# Fitting a Minibinder to a Mixed Aromatic and Charged Surface

A site that mixes aromatic rings with charged side chains poses two chemical problems at once: a binder must cover nonpolar surface, and it must find partners for the charges it shields from water. The target here, an FHA domain-containing protein from a Cytophagales bacterium, presented such a site. All structures and binding effects below were computed, and no binder was made or tested.

Target sequence, possibly a single domain: MYHDLYQETSRQMKNHAWEEVEIALPDGTLEEKKDWRLYWNRGWSRFHLDRQEEALADMLGALKHTQESKDRATCLTFAGIVGLALGRYEASVNYFMQSLSLEDRAMTRKHLALAYQEQGATEAAERIHQAGLKKYPKDRERLAAYGDFLLDQGRIEEALEIQGQLKGKS

Starting minibinder, 69 residues: MSRRRRRLTAEERAELLERLRAYVAEKEARAAAVFDSNDDGSDPSEMIDQLVEIYGEYFSARRRLRRLR

Predicted structure:
């Protein structure tokens, strides 16, 4: 028997028992415990159950109870990703920008640019990629994301040049 | 600013589709490995961060596959 709800629901998640996590973590329990990890576990499980609006609400609940900038940035990035899945591009841009102000992660910047692409704001998306590469010009993850952006825009020869650079380095 | 634009050739499109499918499969396997390596729950913040990164890439790659079909 598990003595810790976080450990118990985390093991349920490993076993893909998403509905069991939701049953173990009713609203009253989360309000009492005020533990961002429990909100995260329920939100993640709801995401896998295709209950994406409820998953987003739980990520925002997790954010409310985070204390460290790294954890806050992680919750904001995932909220943005869920928002993209919901087609809520303006809200996702706001979540990603807040996350970047706390931690300038390549993955977050990639998804911010994707949100702008979905809104048809191609020039804004490119500026986001370029700003990241200005700070980290040799970062492979950021180069790959920019290459993908170029492919999406039909700028194939530019994308192939980036792919050539990435293949030349491990 | 925008440079020269063109469509992918049939061969380039096929290669891109193959790479994206392999990438999606790799991300699925990586997520399973993250859960296995953190089975004892020793670093929840790190596990959560890794999962968010992996699924962000998975979601992005799946989206690109859908657009190419």
């Amino acid at each position: 028997m598990y003595h810790d709800l976080y450990q118990e629901t985390s093991r349920q998640m490993k076993n893909h028992a998403w509905e069991e996590v939701e049953i173990a973590l009713p609203d009253g329990t989360l309000e009492e415990k005020k533990d961002w990890r429990l909100y995260w576990n329920r939100g993640w499980s709801r995401f896998h159950l295709d209950r994406q609006e409820e998953a987003l609400a739980d990520m925002l609940g997790a954010l409310k109870h985070t204390q460290e900038s790294k954890d806050r940035a992680t919750c904001l990035t995932f909220a943005g990703i869920v928002g993209l899945a919901l087609g809520r591009y303006e809200a996702s841009v706001n979540y990603f920008m807040q996350s970047l102000s706390l931690e300038d992660r390549a993955m977050t910047r990639k998804h911010l640019a994707l949100a702008y692409q979905e809104q048809g704001a191609t020039e804004a998306a490119e500026r986001i990629h370029q700003a990241g590469l200005k700070k980290y010009p040799k970062d492979r993850e950021r180069l790959a994301a920019y290459g993908d952006f170029l492919l999406d825009q039909g700028r194939i020869e530019e994308a192939l040049e980036i792919q050539g650079q990435l293949k030349g380095k491990s | 600013m925008s440079r020269r634009r063109r469509r992918l050739t049939a061969e380039e499109r096929a290669e891109l589709l193959e790479r994206l499918r392999a990438y999606v499969a790799e991300k699925e396997a990586r997520a399973a490995a993250v859960f296995d390596s953190n089975d004892d729950g020793s670093d929840p913040s790190e596990m959560i961060d890794q999962l968010v990164e992996i699924y962000g890439e998975y979601f992005s790659a799946r989206r690109r596959l859908r657009r190419l079909r």

The binder's second helix ran across the target from Trp36 and Trp40 toward Asp148 and Asp152. Its first helix reached target Met13 and Lys14, and its N-terminal loop lay beside target Gly154. Each variant was made from, and compared with, the best design so far.

## The N-terminal loop and the acids of the second helix

Arg5Gln removed a charge from a loop residue that rested against target Gly154. The variant was predicted to behave as a binder equivalent to the starting design, which was retained. Glutamine kept the contact and hydrogen-bonded to the backbone of target Gln153, suggesting that this position did not need a charge.

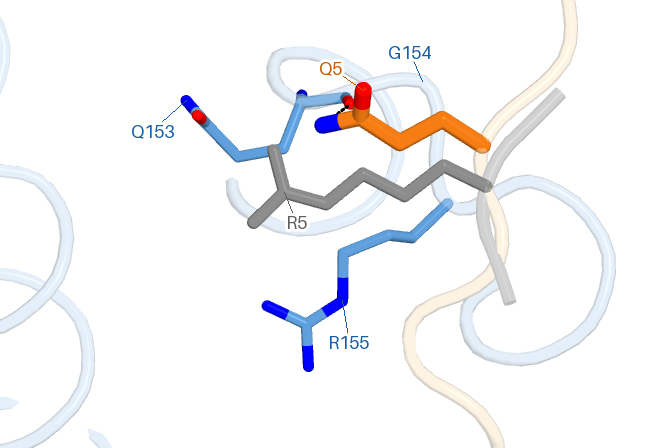
Arg5Gln, with the old side chain in gray, the new one in orange, and target Gln153, Gly154 and Arg155 in blue. Each close-up shows one of several predicted models, with close polar atoms joined by dashes; the text follows the consensus of the predictions, so the two can differ.

Asp49Glu lengthened an acid that hydrogen-bonded to target Thr74 and formed a salt bridge with target Arg105. The complex was predicted to be tighter, and the replacement was carried forward. Glutamate gave up the hydrogen bond but lay against Arg105 while keeping the salt bridge. Its extra methylene probably allowed packing and charge pairing together.

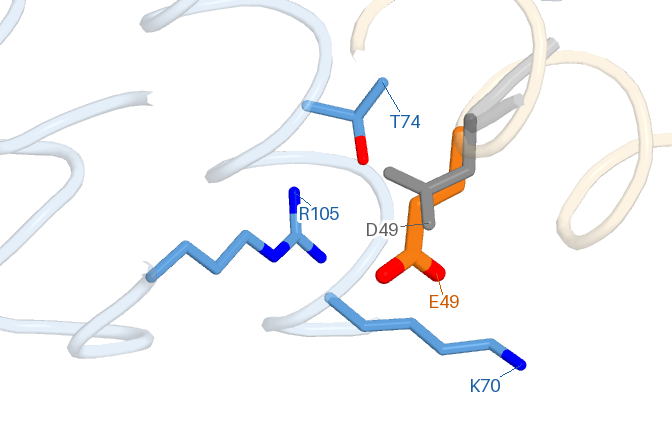
Asp49Glu beside target Lys70, Thr74 and Arg105.

Glu57Asp shortened an acid that leaned on target Lys110, paired with its charge, and sat near the like-charged target Glu141. Predicted affinity showed no real departure from the best design so far, and Glu57 stayed. Aspartate kept the salt bridge but lost both the packing and the close approach to Glu141, effects that may have cancelled.

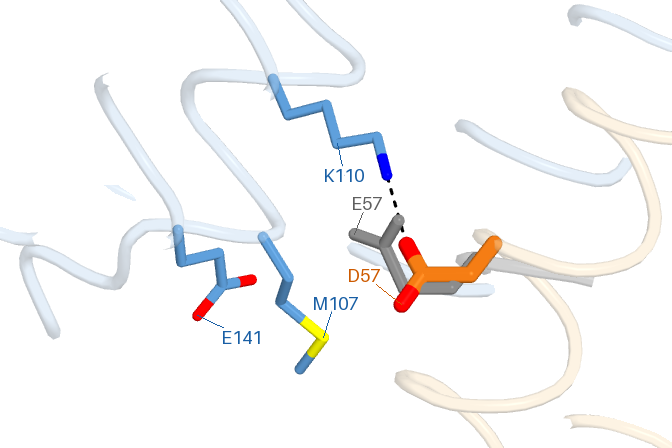
Glu57Asp beside target Met107, Lys110 and Glu141.

Glu57Tyr exchanged the same partner of target Lys110 for a neutral aromatic residue. In the prediction, this variant behaved as a severely compromised binder and was discarded. Tyrosine hydrogen-bonded to target Asp148 and made a backbone hydrogen bond with target His111, and the binder's first helix gained contacts. However, the Lys110 salt bridge disappeared, as did the one between binder Arg64 and Asp148. The lost charge pairing and the accommodation of a bulky ring probably outweighed the gains.

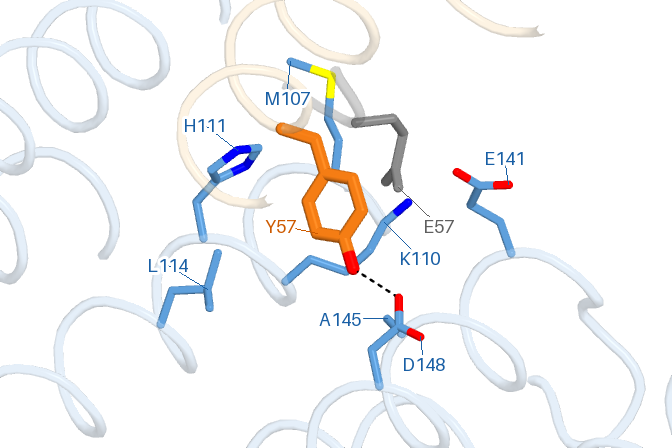
Glu57Tyr among target residues including Lys110, His111, Glu141 and Asp148.

Arg6Gln altered a loop residue that formed a backbone-to-backbone hydrogen bond with target Gly154, lay on target Ile156 and paired with target Glu157. The modelled complex was far looser, so Arg6 remained. Glutamine found no steady partner, and binder Arg5 and Leu8 also lost contacts. The arginine side chain appeared to anchor the surrounding loop.

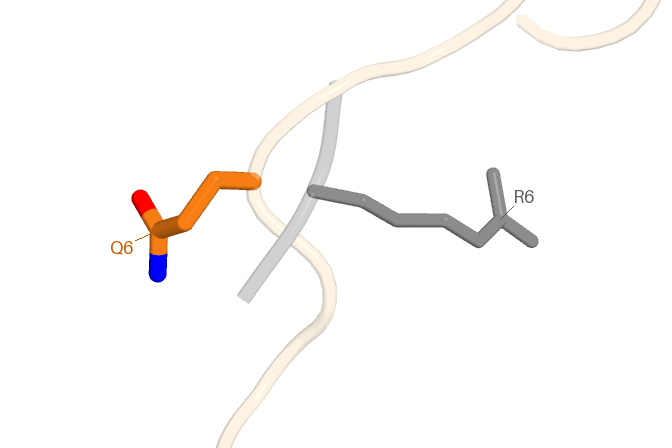
Arg6Gln, with the previous binder superimposed on the new pose.

The next variant combined Arg6His, Leu8Val and Glu49Met. Binder Arg6 and Leu8 had both touched target Ile156, while Glu49 had paired with target Arg105. Predicted affinity declined steeply, and none of the replacements was kept. Neither His6 nor Val8 held a steady contact, and Met49 touched Arg105 without a salt bridge. Release of the loop was a plausible cause, although the individual effects could not be separated.

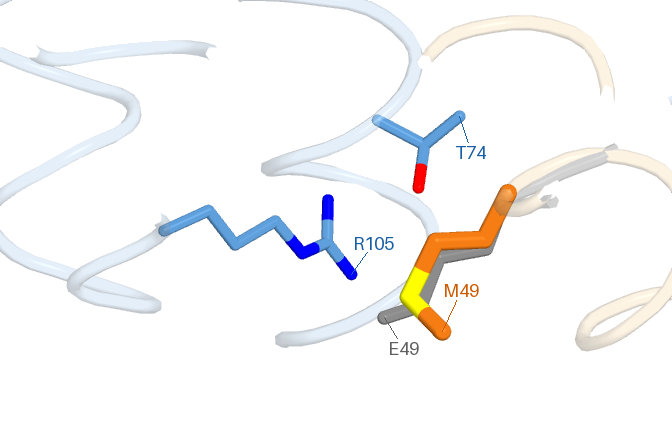
Glu49Met beside target Thr74 and Arg105.

Arg4Val changed a loop residue that only grazed target Gly154 and Arg155. The variant was predicted to bind about as well as the best design so far and was not adopted. Valine remained just as peripheral, although binder Arg5 gained contact with Arg155. Position 4 apparently contributed little.

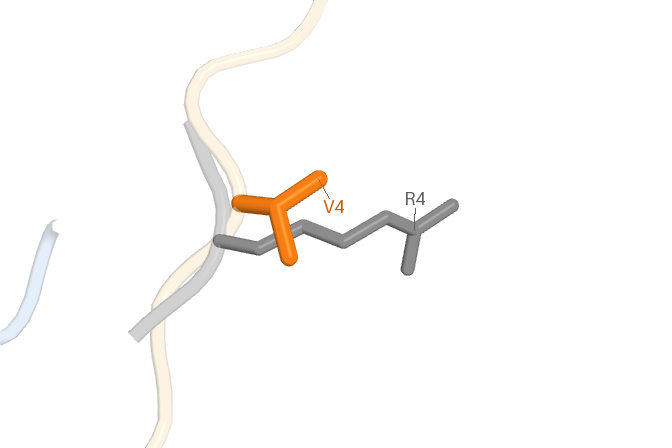
The Arg4Val replacement in close-up.

Arg3Gln neutralized a residue that formed a salt bridge with target Glu126 but also lay against the positively charged target Arg155. The computed complex was about as tight as before, and Arg3 stayed. Glutamine still touched Arg155. Removing an attraction together with a repulsion probably left little net change.

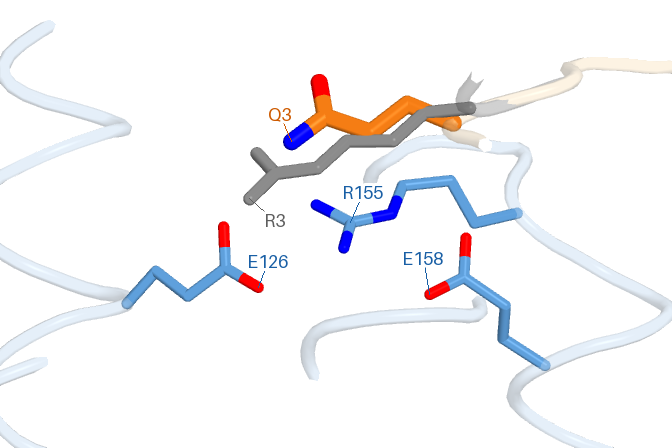
Arg3Gln beside target Glu126, Arg155 and Glu158.

## The first helix and the far end of the second

Arg63Phe placed a ring at a second-helix position that rested on target Leu114. Predicted affinity declined, and arginine was retained. Phenylalanine touched both Leu114 and target Glu118. Arginine had formed a salt bridge with Glu118 in the starting model, so a nonpolar ring may have been a poorer neighbor for that acid.

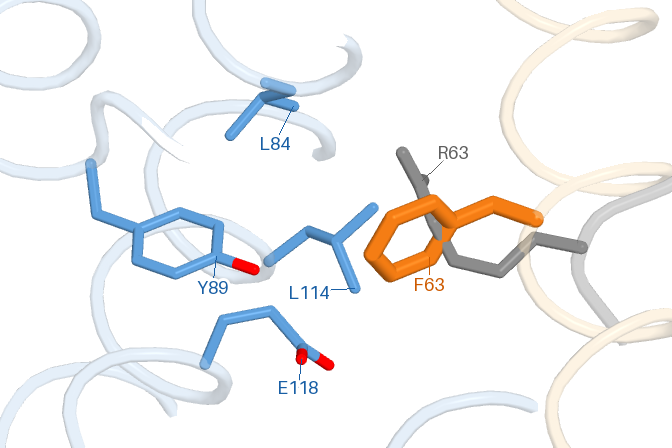
Arg63Phe beside target Leu84, Tyr89, Leu114 and Glu118.

Phe35Leu reduced a first-helix side chain that lay against target Met13 and Lys14. The variant behaved as an improved binder in the prediction and became the best design so far. Leucine only brushed target Met13, Lys14 and Trp18, but binder Asp36 gained a backbone hydrogen bond with Lys14. A somewhat smaller hydrophobic group may have let the helix settle more comfortably.

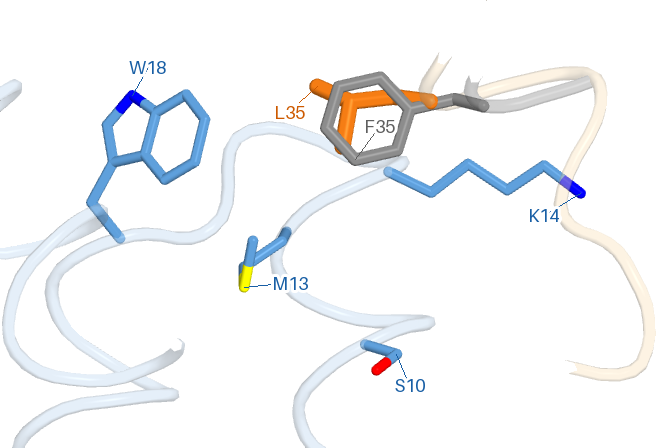
Phe35Leu beside target Ser10, Met13, Lys14 and Trp18.

Ala32Glu added a charge at a first-helix position with no lasting target contact. The complex was predicted to be essentially no different in strength, and alanine stayed. Glutamate scarcely reached target His16 and probably remained mostly in water.

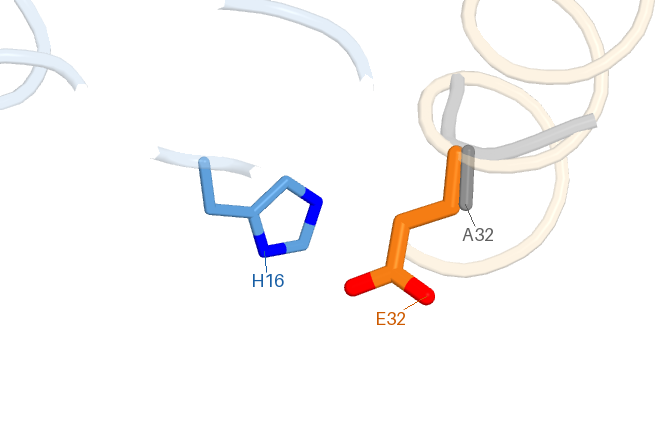
Ala32Glu near target His16.

Arg19Trp introduced a large ring where arginine had only skimmed target Gln163. Expected affinity hardly departed from that of the best design so far, and the replacement was left out. Tryptophan packed against target Ala144, Gln163 and Leu166, and nearby binder residues gained contacts. Meanwhile, binder Arg6, Asp36 and Ser60 lost hydrogen bonds, so gains in one region seemed to be paid for elsewhere.

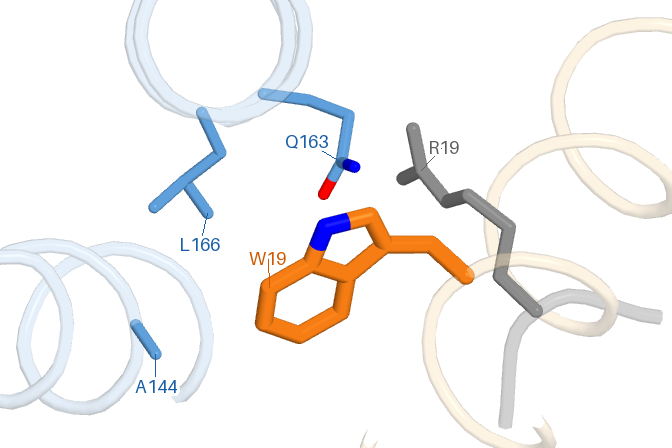
Arg19Trp beside target Ala144, Gln163 and Leu166.

Leu16Phe enlarged a first-helix residue that had no steady partner on the target. The variant was predicted to be a compromised binder and was set aside. The ring reached target Leu151, Ala159, Leu160 and Gln163, but backbone hydrogen bonds involving binder Arg6, Asp36 and Gly56 were lost. The added bulk may have shifted the binder away from its established contacts.

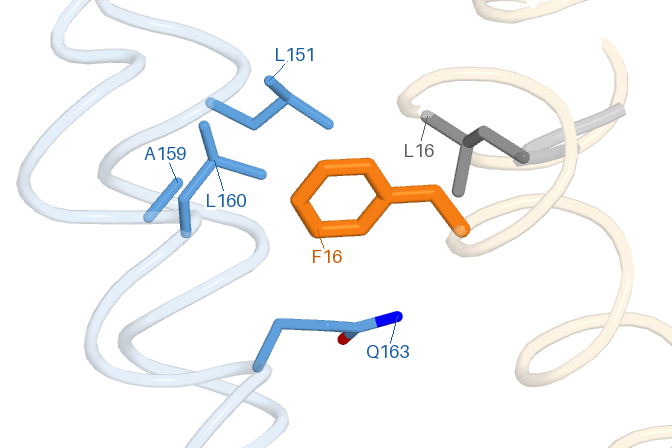
Leu16Phe beside target Leu151, Ala159, Leu160 and Gln163.

Arg64Phe replaced a second-helix residue that formed salt bridges with target Asp148 and Asp152. The modelled complex was about equally tight, and Arg64 remained. Phenylalanine lay against both acids and target Leu151, which binder Leu16 now also touched, while binder Asp36 lost its backbone hydrogen bond. New packing plausibly made up for the lost polar interactions.

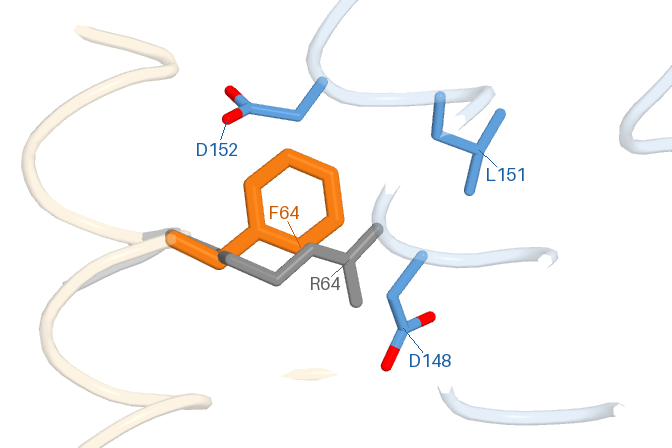
Arg64Phe beside target Asp148, Leu151 and Asp152.

Leu35Ala cut back the leucine that lightly touched target Met13, Lys14 and Trp18. Predicted affinity fell, so leucine was kept. Alanine merely grazed Lys14, and the backbone hydrogen bond between binder Asp36 and that lysine disappeared. With leucine favored over both phenylalanine and alanine, the position appeared to suit an intermediate size.

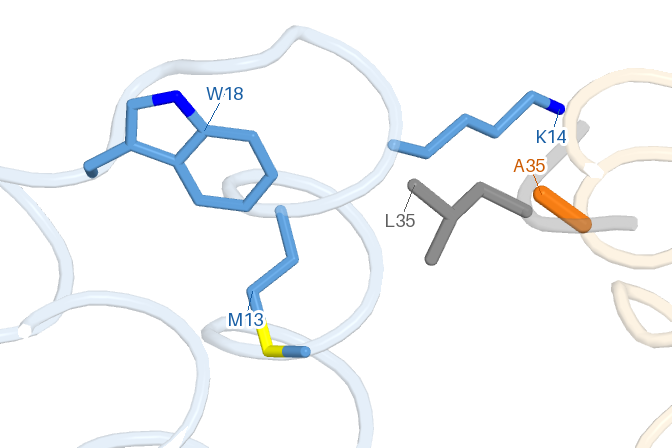
Leu35Ala beside target Met13, Lys14 and Trp18.

## The aromatic patch and the margins of the site

Arg6Val, Leu16Ile and Val52Ala were introduced together. Binder Arg6 had engaged target Gly154, Ile156 and Glu157, Leu16 had lacked a steady contact, and Val52 had rested on target Thr74 and Phe78. The variant was predicted to be a severely compromised binder and was dropped. It could not be placed reliably on the target, so no new contacts could be assigned. Loss of the loop anchor and of central packing might both have contributed.

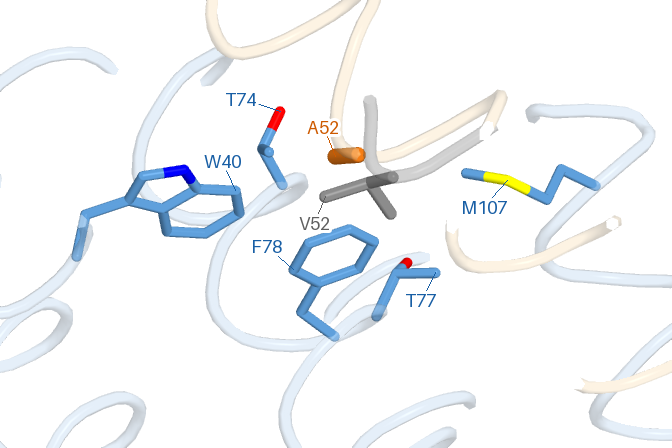
Val52Ala with target Trp40, Thr74, Thr77, Phe78 and Met107.

Another variant combined Asn38Met, Glu53Tyr and Tyr55Gln. Binder Asn38 had made glancing contact with target Tyr6, Glu53 had touched target Met107, and Tyr55 had lain against target Trp44 and Phe47. The complex was predicted to be tighter, and all three replacements were carried forward.

Met38 packed against target Tyr6, Ser10 and Met13. Tyr53 touched target Met107 and Glu141, putting a neutral ring beside that acid, while Gln55 kept the aromatic neighbors and added target Phe78. Binder Asp39 and Val52 also gained contacts, although Asp36 lost its backbone hydrogen bond. Broader packing and less charge repulsion were plausible reasons, but no single replacement could be credited.

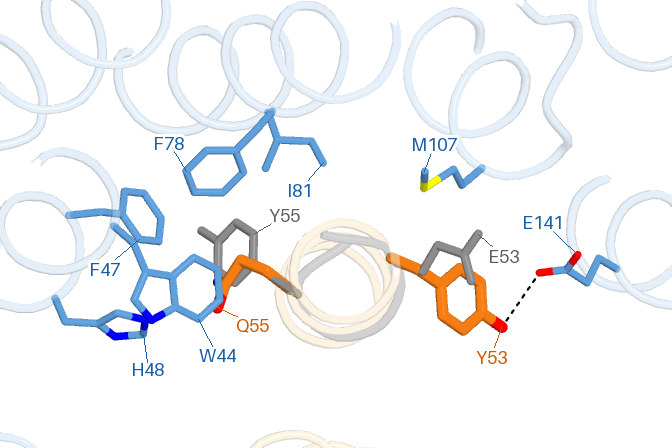
Tyr55Gln and Glu53Tyr among target residues including Trp44, Phe47, Phe78, Met107 and Glu141.

Arg4Leu returned to the loop position at the fringe of target Gly154 and Arg155. Computed affinity showed no appreciable change, and Arg4 stayed. Leucine made equally faint contact, and binder Met38 lost touch with target Ser10. As with valine, a hydrophobic side chain seemed to find little to cover here.

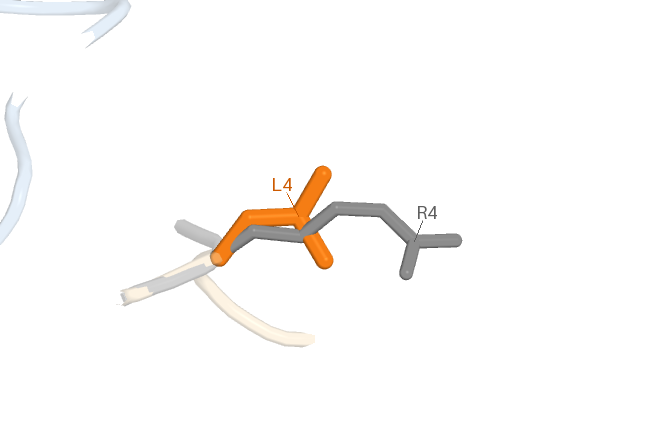
The Arg4Leu replacement in close-up.

Ile48Val removed one carbon from a side chain seated against target Trp36 and Trp40. The variant was predicted to behave much like the best design so far, which was retained. Valine touched both rings and target Thr74, while other binder residues traded contacts. Either branched side chain apparently covered the tryptophans adequately.

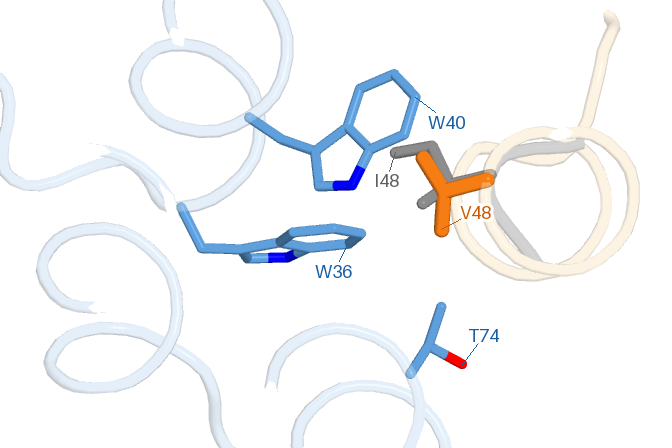
Ile48Val beside target Trp36, Trp40 and Thr74.

## The interface as a whole

The best design overall carried Phe35Leu, Asn38Met, Asp49Glu, Glu53Tyr and Tyr55Gln. It was predicted to bind far better than the starting design, and its interface was modelled with confidence.

Final sequence: MSRRRRRLTAEERAELLERLRAYVAEKEARAAAVLDSMDDGSDPSEMIEQLVYIQGEYFSARRRLRRLR

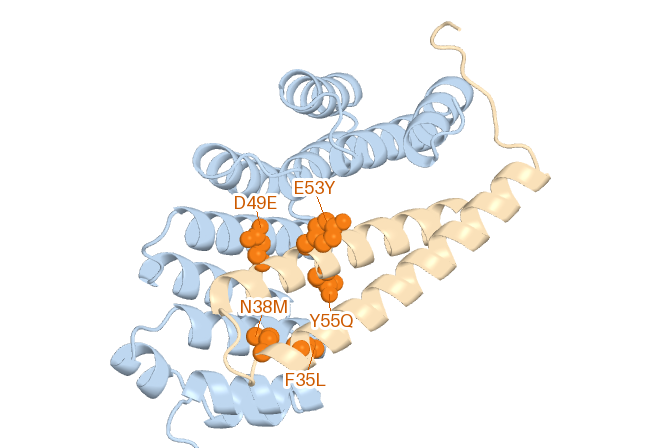
The final complex, with the target in pale blue, the binder in pale orange, and side chains that differ from the start as orange spheres.

The predictions favored a second helix with a hydrophobic face. Binder Ile48, Leu51 and Val52 covered the target's aromatic patch, with valine tolerated at 48, and Phe59 covered target Leu84, Ala85 and Leu114. Charged partners bordered this face: glutamate at 49 for target Arg105, either acid at 57 for target Lys110, and arginine at 63 near target Glu118. Position 64 accepted either arginine or phenylalanine.

Beyond that helix, the predictions favored Arg6 as the binder's loop anchor and a medium-sized hydrophobic residue, leucine, at 35. Binder Met38, Tyr53 and Gln55 were supported only as a set. Positions 3, 4, 5, 19 and 32 tolerated the replacements tried, without benefit.

The predictions argued against replacing Arg6, shrinking position 35 to alanine, or introducing aromatic rings at 16, 57 or 63. Each of those rings made new contacts yet lowered predicted affinity, suggesting that added packing was no benefit when it came at too high a cost in hydrogen bonds or charge complementarity.